# Mutating a minibinder against an alpha-L-rhamnosidase C-terminal domain-containing protein

The target is an alpha-L-rhamnosidase C-terminal domain-containing protein from Acidobacteriota, possibly just one domain of it, and the binder is a 78-residue miniprotein. All structures and binding outcomes here are computed predictions, not laboratory measurements.

Target sequence: MLRLVAGIRPAAPQFSEIVIEPHLGHLQNVTATMPHPKGRIDVSYTAQSGGGTSAKIAVPEGVPARLIWKGRTYSLRSGAQTLQLP

Starting binder: SGASLTFSQEVFDKLKKKTGGKDLSDEELIAAAAELFGIDPSEIKSVVLDEKDKTVHLELKGPDIELVNKVIDNAANN

The binder's first strand lies alongside a target strand, with Ser4 and Thr6 making backbone-to-backbone hydrogen bonds to target Thr33 and Thr31. Around this pairing, binder Ala3 meets target Met34, Leu5 meets target Ala32, and Phe7 rests on target Leu27 and Val30. Binder Pro63, in a loop, touches target Pro35. The binder's third helix then runs from target Met34 past Val30 to the target loop bearing His23, Leu24 and Leu27.

Each variant is built on and compared with the baseline, the best design so far. Its mutations are kept only if it becomes the new baseline.

## L5I/D40S

Binder Leu5 packs against target Ala32, while Asp40 sits in a loop without steady target contact. The predicted verdict on L5I/D40S is reduced binding. Ile5 still meets target Ala32 and Ser40 has no lasting partner, so the contacts do not explain the decline.

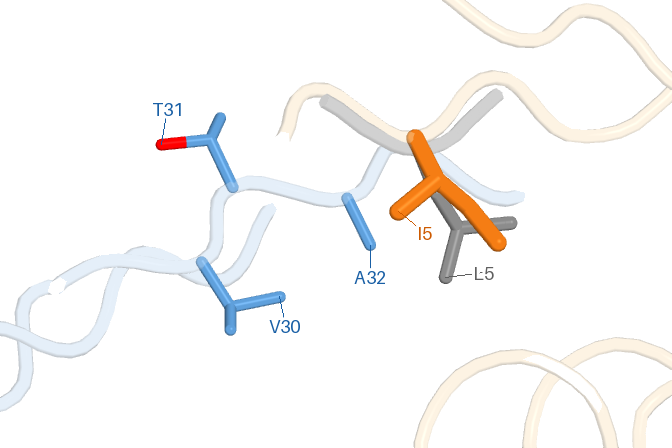
L5I beside target Val30, Thr31 and Ala32, with the old side chain gray, the new one orange and target residues blue. Here and below, any dashes link polar atoms that lie close in one sampled model; the discussion ignores those that don't recur across predictions.

## S8F/D73L

The binder's loop residue Ser8 grazes target Gln28 and Asn29, and Asp73, on the third helix, rests against target His23. Judged against the baseline, this variant's predicted hold is far looser. No reliable pose emerges. Both mutations put hydrophobic groups beside polar target residues, and either could be a poor match.

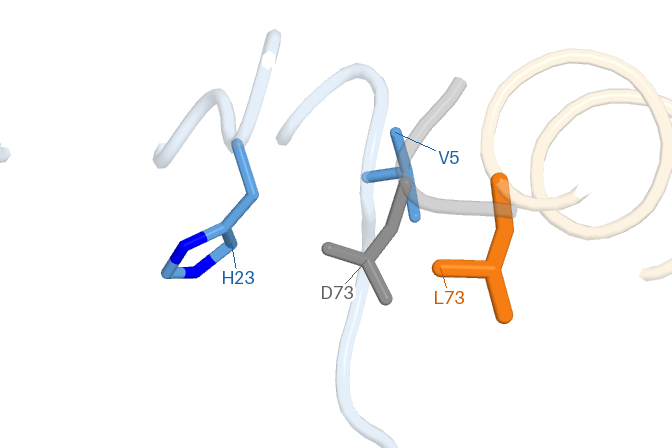
D73L with target Val5 and His23.

## S4N/S8H

Binder Ser4 pairs with target Thr33, and Ser8 brushes target Gln28 and Asn29. S4N/S8H is predicted to leave the binder less able to bind. Asn4 keeps the backbone bond, His8 packs on target Asn29, and binder Ile65 reaches target Ile20. Added contacts evidently need not mean a better design.

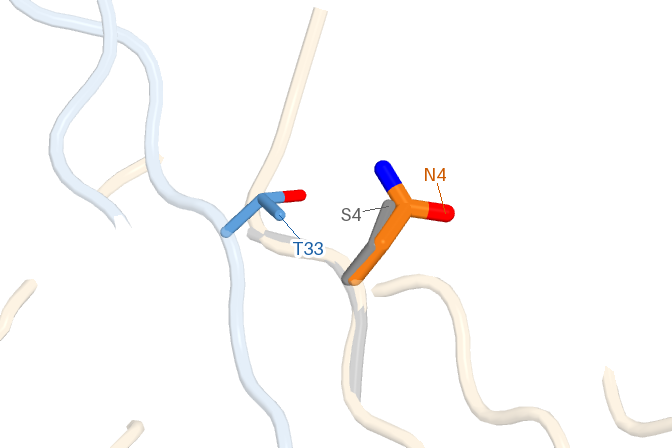
S4N next to target Thr33.

## T6G/E10D

Binder Thr6 pairs with target Thr31, while Glu10, on the first helix, lightly touches target His26 and Leu27. With T6G/E10D in place, the modelled binder falls far short of the baseline.

Gly6 still hydrogen-bonds to target Thr31, and Asp10 skims only target Leu27. Binder Ser8 gains target Asn29 and Ile72 gains target Val5, but the third helix loses its contacts from Val68, Asp73 and Ala76 to target Met34, His23 and Leu24, respectively. Glycine favors strands much less than threonine does, so it may let the binder shift.

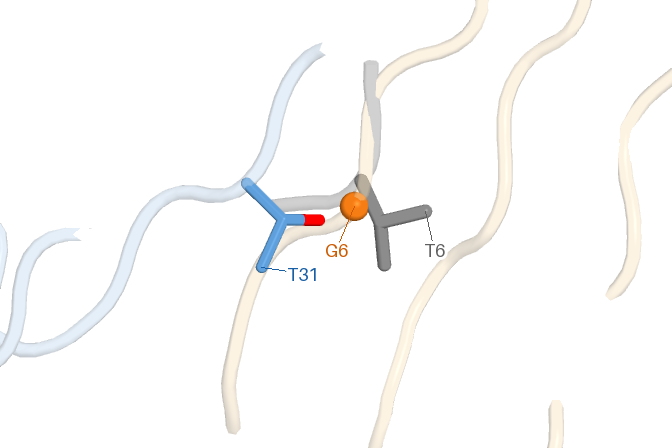
T6G next to target Thr31.

## I65L/E66D

On the binder's third helix, Ile65 packs against target Met34 and Glu66 just reaches target Arg9. The computed verdict is sharply reduced binding. The complex has no dependable arrangement. Although both changes are conservative, altered branching at 65 or a shorter acid at 66 may disturb this end of the helix.

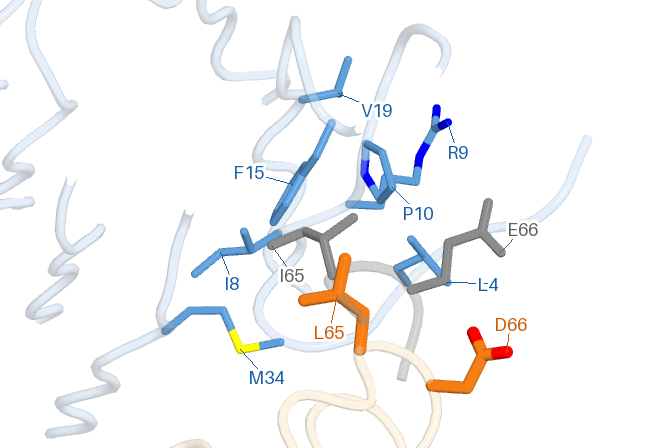
I65L/E66D among target residues including Arg9, Phe15 and Met34.

## S1V/S4I

Binder Ser1 grazes target Pro35, and Ser4 pairs with target Thr33. Compared with the baseline, the predicted grip is much looser. Val1 and Ile4 preserve those interactions, and binder Asp73 even gains a hydrogen bond to the backbone of target His23. The contacts leave the loss unexplained.

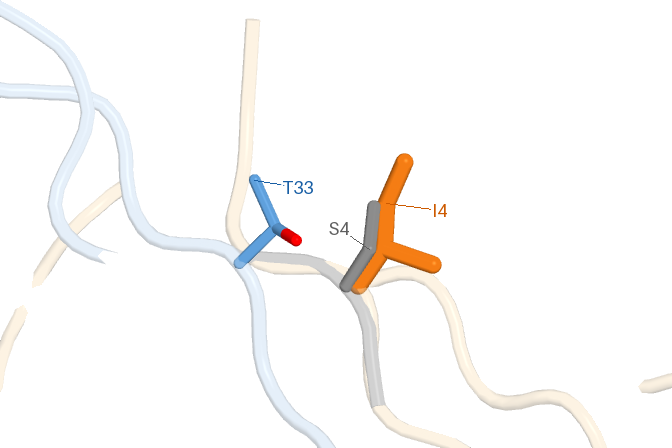
S4I next to target Thr33.

## A3R/F7I

Binder Ala3 lies against target Met34, and Phe7 covers target Leu27 and Val30. A3R/F7I is expected to leave the binder far less able to bind. Its placement becomes uncertain. Arginine may crowd a spot that suits alanine, and isoleucine may not span the two hydrophobic residues as the ring does.

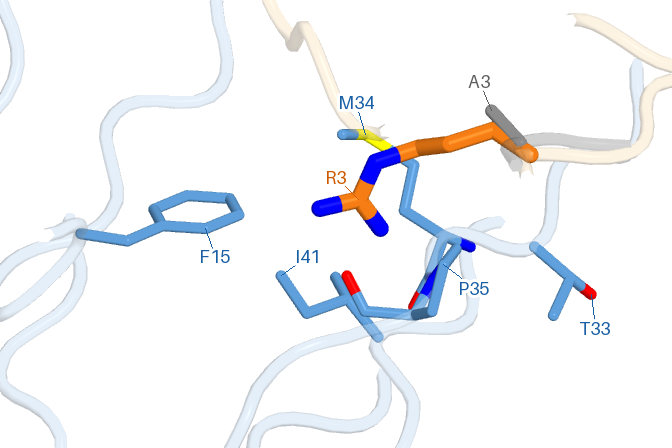
A3R overlaid on the baseline pose, near target Thr33, Met34 and Pro35.

## S8W/E66I

Both binder residues make only glancing contact, Ser8 with target Gln28 and Asn29, and Glu66 with target Arg9. With S8W/E66I, the binder is predicted to underperform the baseline badly. No clear docking is found. Tryptophan may be too bulky for the loop, and isoleucine removes a charge complementary to the arginine.

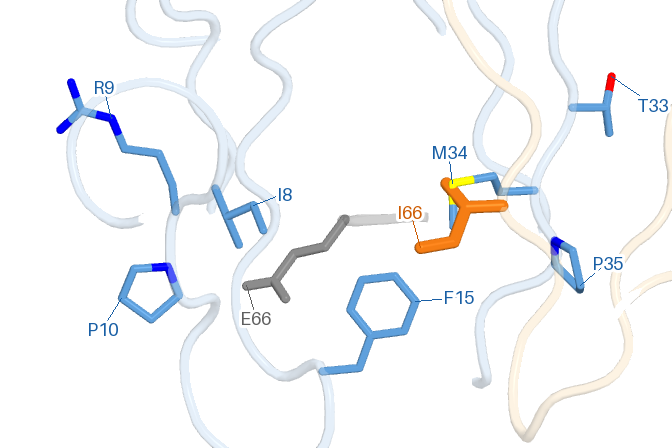
E66I overlaid on the baseline pose, with target residues including Arg9, Phe15 and Met34.

## P63H/E66Q

Binder Pro63 rests on target Pro35, and Glu66 lies at the fringe of target Arg9. The predicted verdict is greatly reduced binding. Again the pose is unresolved. Losing proline could loosen the loop before the helix, but Glu66 is also suspect, since all three variants replacing it lack a settled pose.

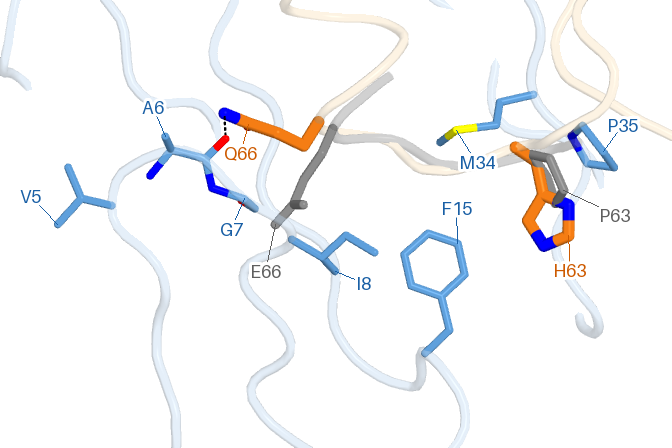
E66Q/P63H with target residues including Phe15, Met34 and Pro35.

## S4R/L5I/L49M

Binder Ser4 pairs with target Thr33, Leu5 packs on target Ala32, and Leu49, on the second strand, has no steady target contact. Against the baseline, the modelled hold is firmer, and this variant becomes the new baseline.

Arg4 and Ile5 keep the same partners, Met49 still has none, and binder Glu10 now packs on target Gln28. The gain cannot be assigned to one mutation. L5I also appears in a variant that fares worse, which shows how little a combination reveals about each member.

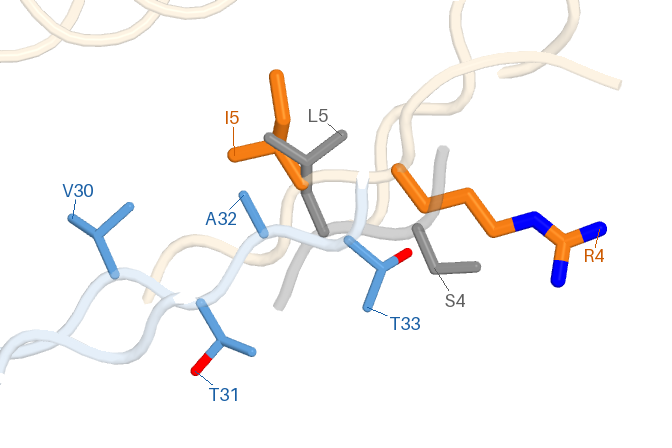
S4R/L5I along target Val30, Thr31, Ala32 and Thr33.

## S1A/A3D

Binder Ser1 brushes target Pro35, and Ala3 meets target Met34. S1A/A3D is predicted to leave the binder less able to bind. Both contacts persist, but binder Pro63 loses target Pro35. A charged aspartate beside the nonpolar methionine may unsettle this corner.

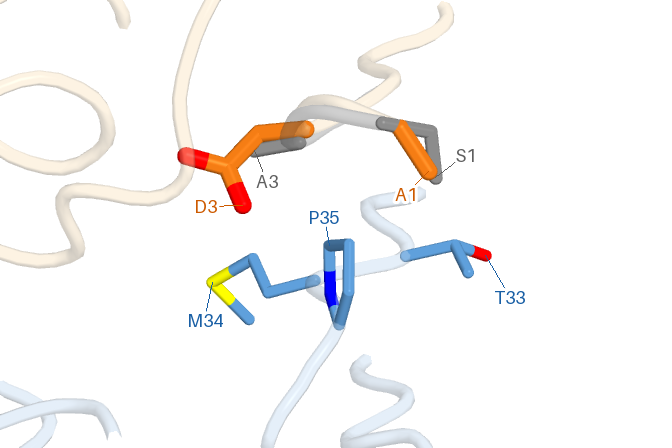
A3D/S1A beside target Thr33, Met34 and Pro35.

## I5L/I72T

Binder Ile5 meets target Ala32, and Ile72, on the third helix, packs against target Val30. With I5L/I72T, the modelled binder trails the baseline by a wide margin. It finds no convincing position. Leucine at 5 docks in the starting design, so suspicion falls mainly on the smaller, polar Thr72 facing a valine.

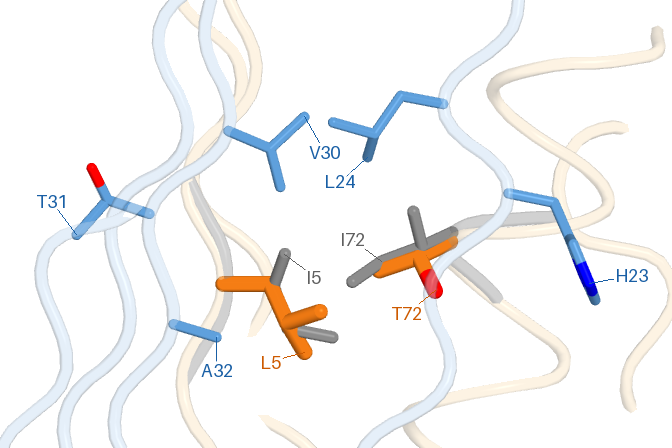
I72T/I5L overlaid on the baseline pose, near target Leu24, Val30 and Ala32.

## E43K/I72A

The binder's loop residue Glu43 has no lasting target contact, whereas Ile72 sits on target Val30. The computed verdict is much weaker binding. No trustworthy complex forms. Alanine probably leaves a gap in the hydrophobic packing, though the charge reversal at 43 could contribute.

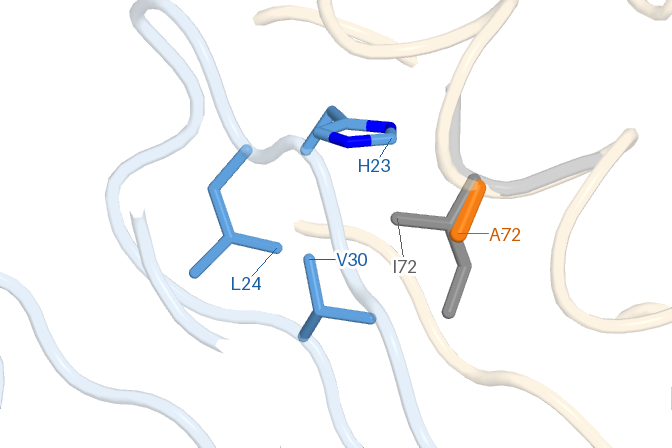
I72A overlaid on the baseline pose, near target His23, Leu24 and Val30.

## V48R/D73N

Binder Val48, on the second strand, makes no steady target contact, and Asp73 leans on target His23. Relative to the baseline, the predicted hold is firmer, so both mutations are carried forward.

Asn73 keeps the packing and adds a hydrogen bond to the backbone of target His23, while binder Glu10 gains target Leu27. Asparagine is about the size of aspartate but neutral, and can donate as well as accept hydrogen bonds, which may suit this loop. Arg48 has no steady partner, though an indirect effect remains possible.

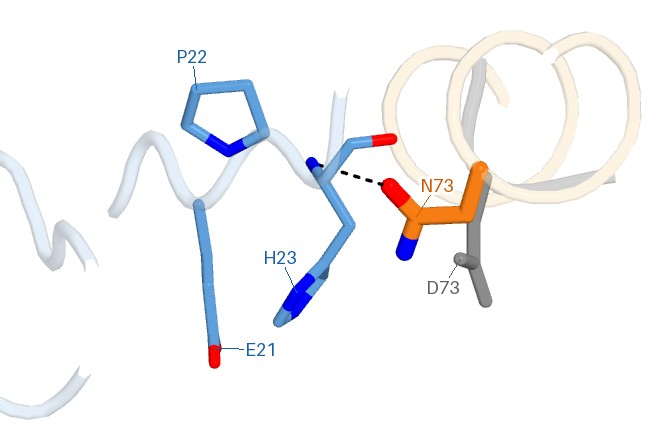
D73N beside target Glu21, Pro22 and His23.

## T55E/N69M

Binder Thr55, on the third strand, lacks steady target contact, and Asn69, on the third helix, only skims target Val19, Ile20 and Glu21. T55E/N69M is expected to leave the binder better able to bind, and it becomes the baseline.

Met69 packs against target Ile20, Glu21 and Pro22, and binder Val11 gains target Leu27. The long, flexible, nonpolar methionine plausibly fills space that asparagine leaves open. Glu55 has no lasting target partner, but its contribution is not tested separately.

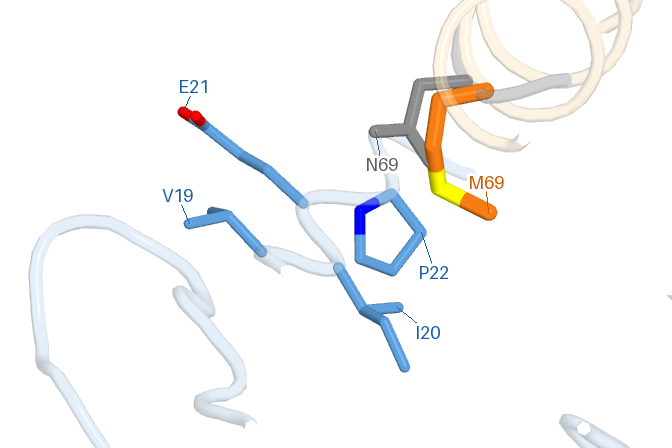
N69M beside target Val19, Ile20, Glu21 and Pro22.

## V11A/I72L/A76V

Binder Val11 touches target Leu27, and Ile72 touches target Val30. Ala76 packs on target Leu24 and Leu27 and makes a backbone hydrogen bond to target His26. With all three mutated, the binder is predicted to fall far below the baseline. Its pose is undetermined. Every replacement is nonpolar, suggesting that this patch depends on shape as well as hydrophobicity.

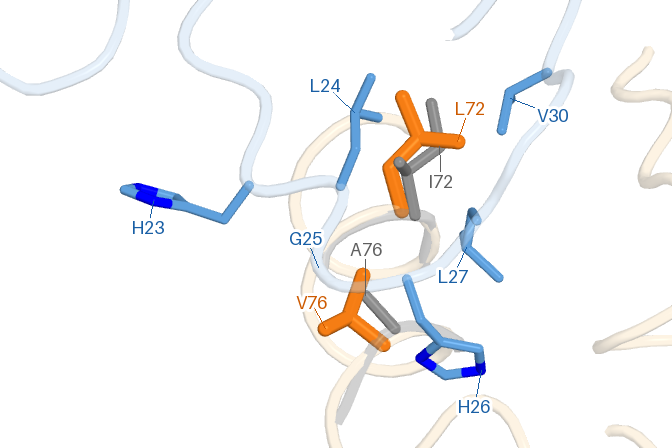
A76V/I72L overlaid on the baseline pose, near target Leu24, His26, Leu27 and Val30.

## I5P/M69A

Binder Ile5 packs on target Ala32, and Met69 covers target Ile20, Glu21 and Pro22. The predicted verdict is severely reduced binding. No credible binding mode remains. Proline lacks a backbone NH and probably distorts the pairing strand, while alanine cannot match methionine's reach.

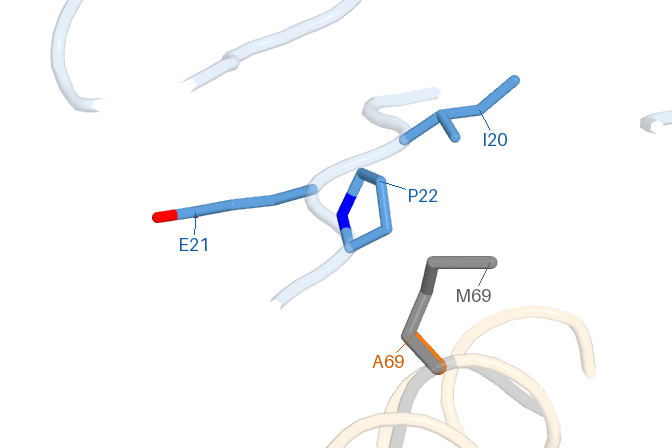
M69A overlaid on the baseline pose, beside target Ile20, Glu21 and Pro22.

## I72F/N73F

Binder Ile72 contacts target Val30, and Asn73 both packs and hydrogen-bonds at target His23. Judged against the baseline, the computed hold is far looser. The binder cannot be placed with confidence. Two adjacent rings may overfill the interface, and phenylalanine's side chain cannot hydrogen-bond as asparagine's can.

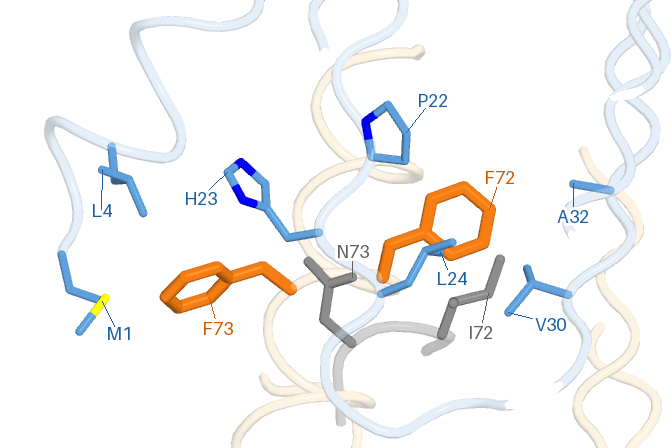
I72F/N73F among target residues including His23, Leu24 and Val30.

## A3M/T6S

Binder Ala3 rests on target Met34, and Thr6 pairs with target Thr31. A3M/T6S is predicted to leave the binder much less able to bind. Ser6 retains the backbone bond, but Met3 packs on target Pro35 instead of Met34. Binder Pro63 loses target Pro35, and Val11 loses target Leu27. Methionine may displace Pro63, while serine may support the strand less well than branched threonine.

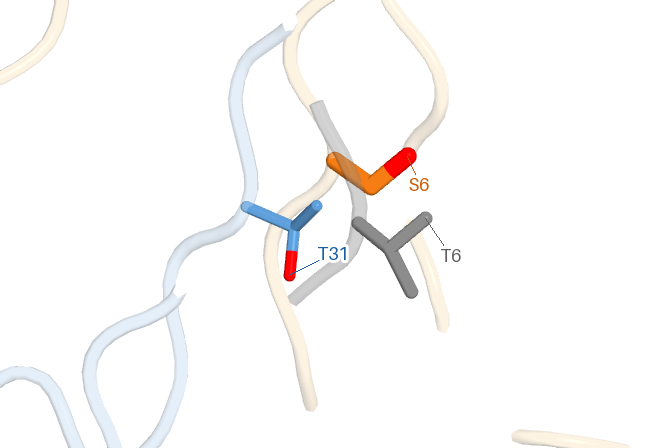
T6S next to target Thr31.

## The resulting design

The best design is the baseline carrying S4R/L5I/V48R/L49M/T55E/N69M/D73N. Its predicted binding is far better than the starting design's, and its interface is modelled with confidence.

Final binder: SGARITFSQEVFDKLKKKTGGKDLSDEELIAAAAELFGIDPSEIKSVRMDEKDKEVHLELKGPDIELVMKVINNAANN

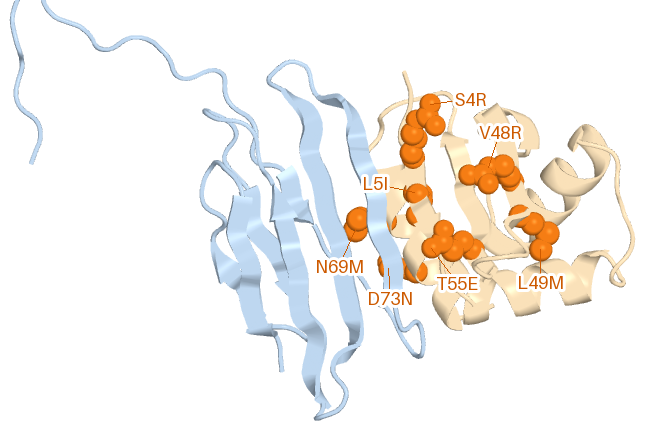
The whole final complex, with the target pale blue, the binder pale orange and side chains that differ from the start as orange spheres.

## What this target wants from a binder

The predictions favor a binder strand paired with target Thr31 and Thr33 through positions 6 and 4. They favor branched threonine at 6, an aliphatic residue at 5 against target Ala32, and Phe7 over target Leu27 and Val30. Small Ala3 and rigid Pro63 fit at target Met34 and Pro35. Beyond the strand, binder Ser8 hydrogen-bonds to the backbone of target Asn29, Glu10 lies along target His26, Leu27 and Gln28, and Val11 touches target Leu27.

On the third helix, the predictions favor closely fitted nonpolar side chains: Ile65 on target Ile18 and Met34, Val68 on target Met34, Met69 across target Ile20 to Pro22, Ile72 on target Val30, and small Ala76 at target Leu24 and Leu27. Position 73 appears to want a compact polar group, preferably asparagine, for target His23.

The predictions disfavor proline or glycine in the pairing strand, larger or charged residues at 3, aromatic rings at 8, large hydrophobic groups at 73, and the replacements tried for Glu66 and Ile72. Since every variant combines mutations, these preferences are inferences from the overall pattern, not isolated effects.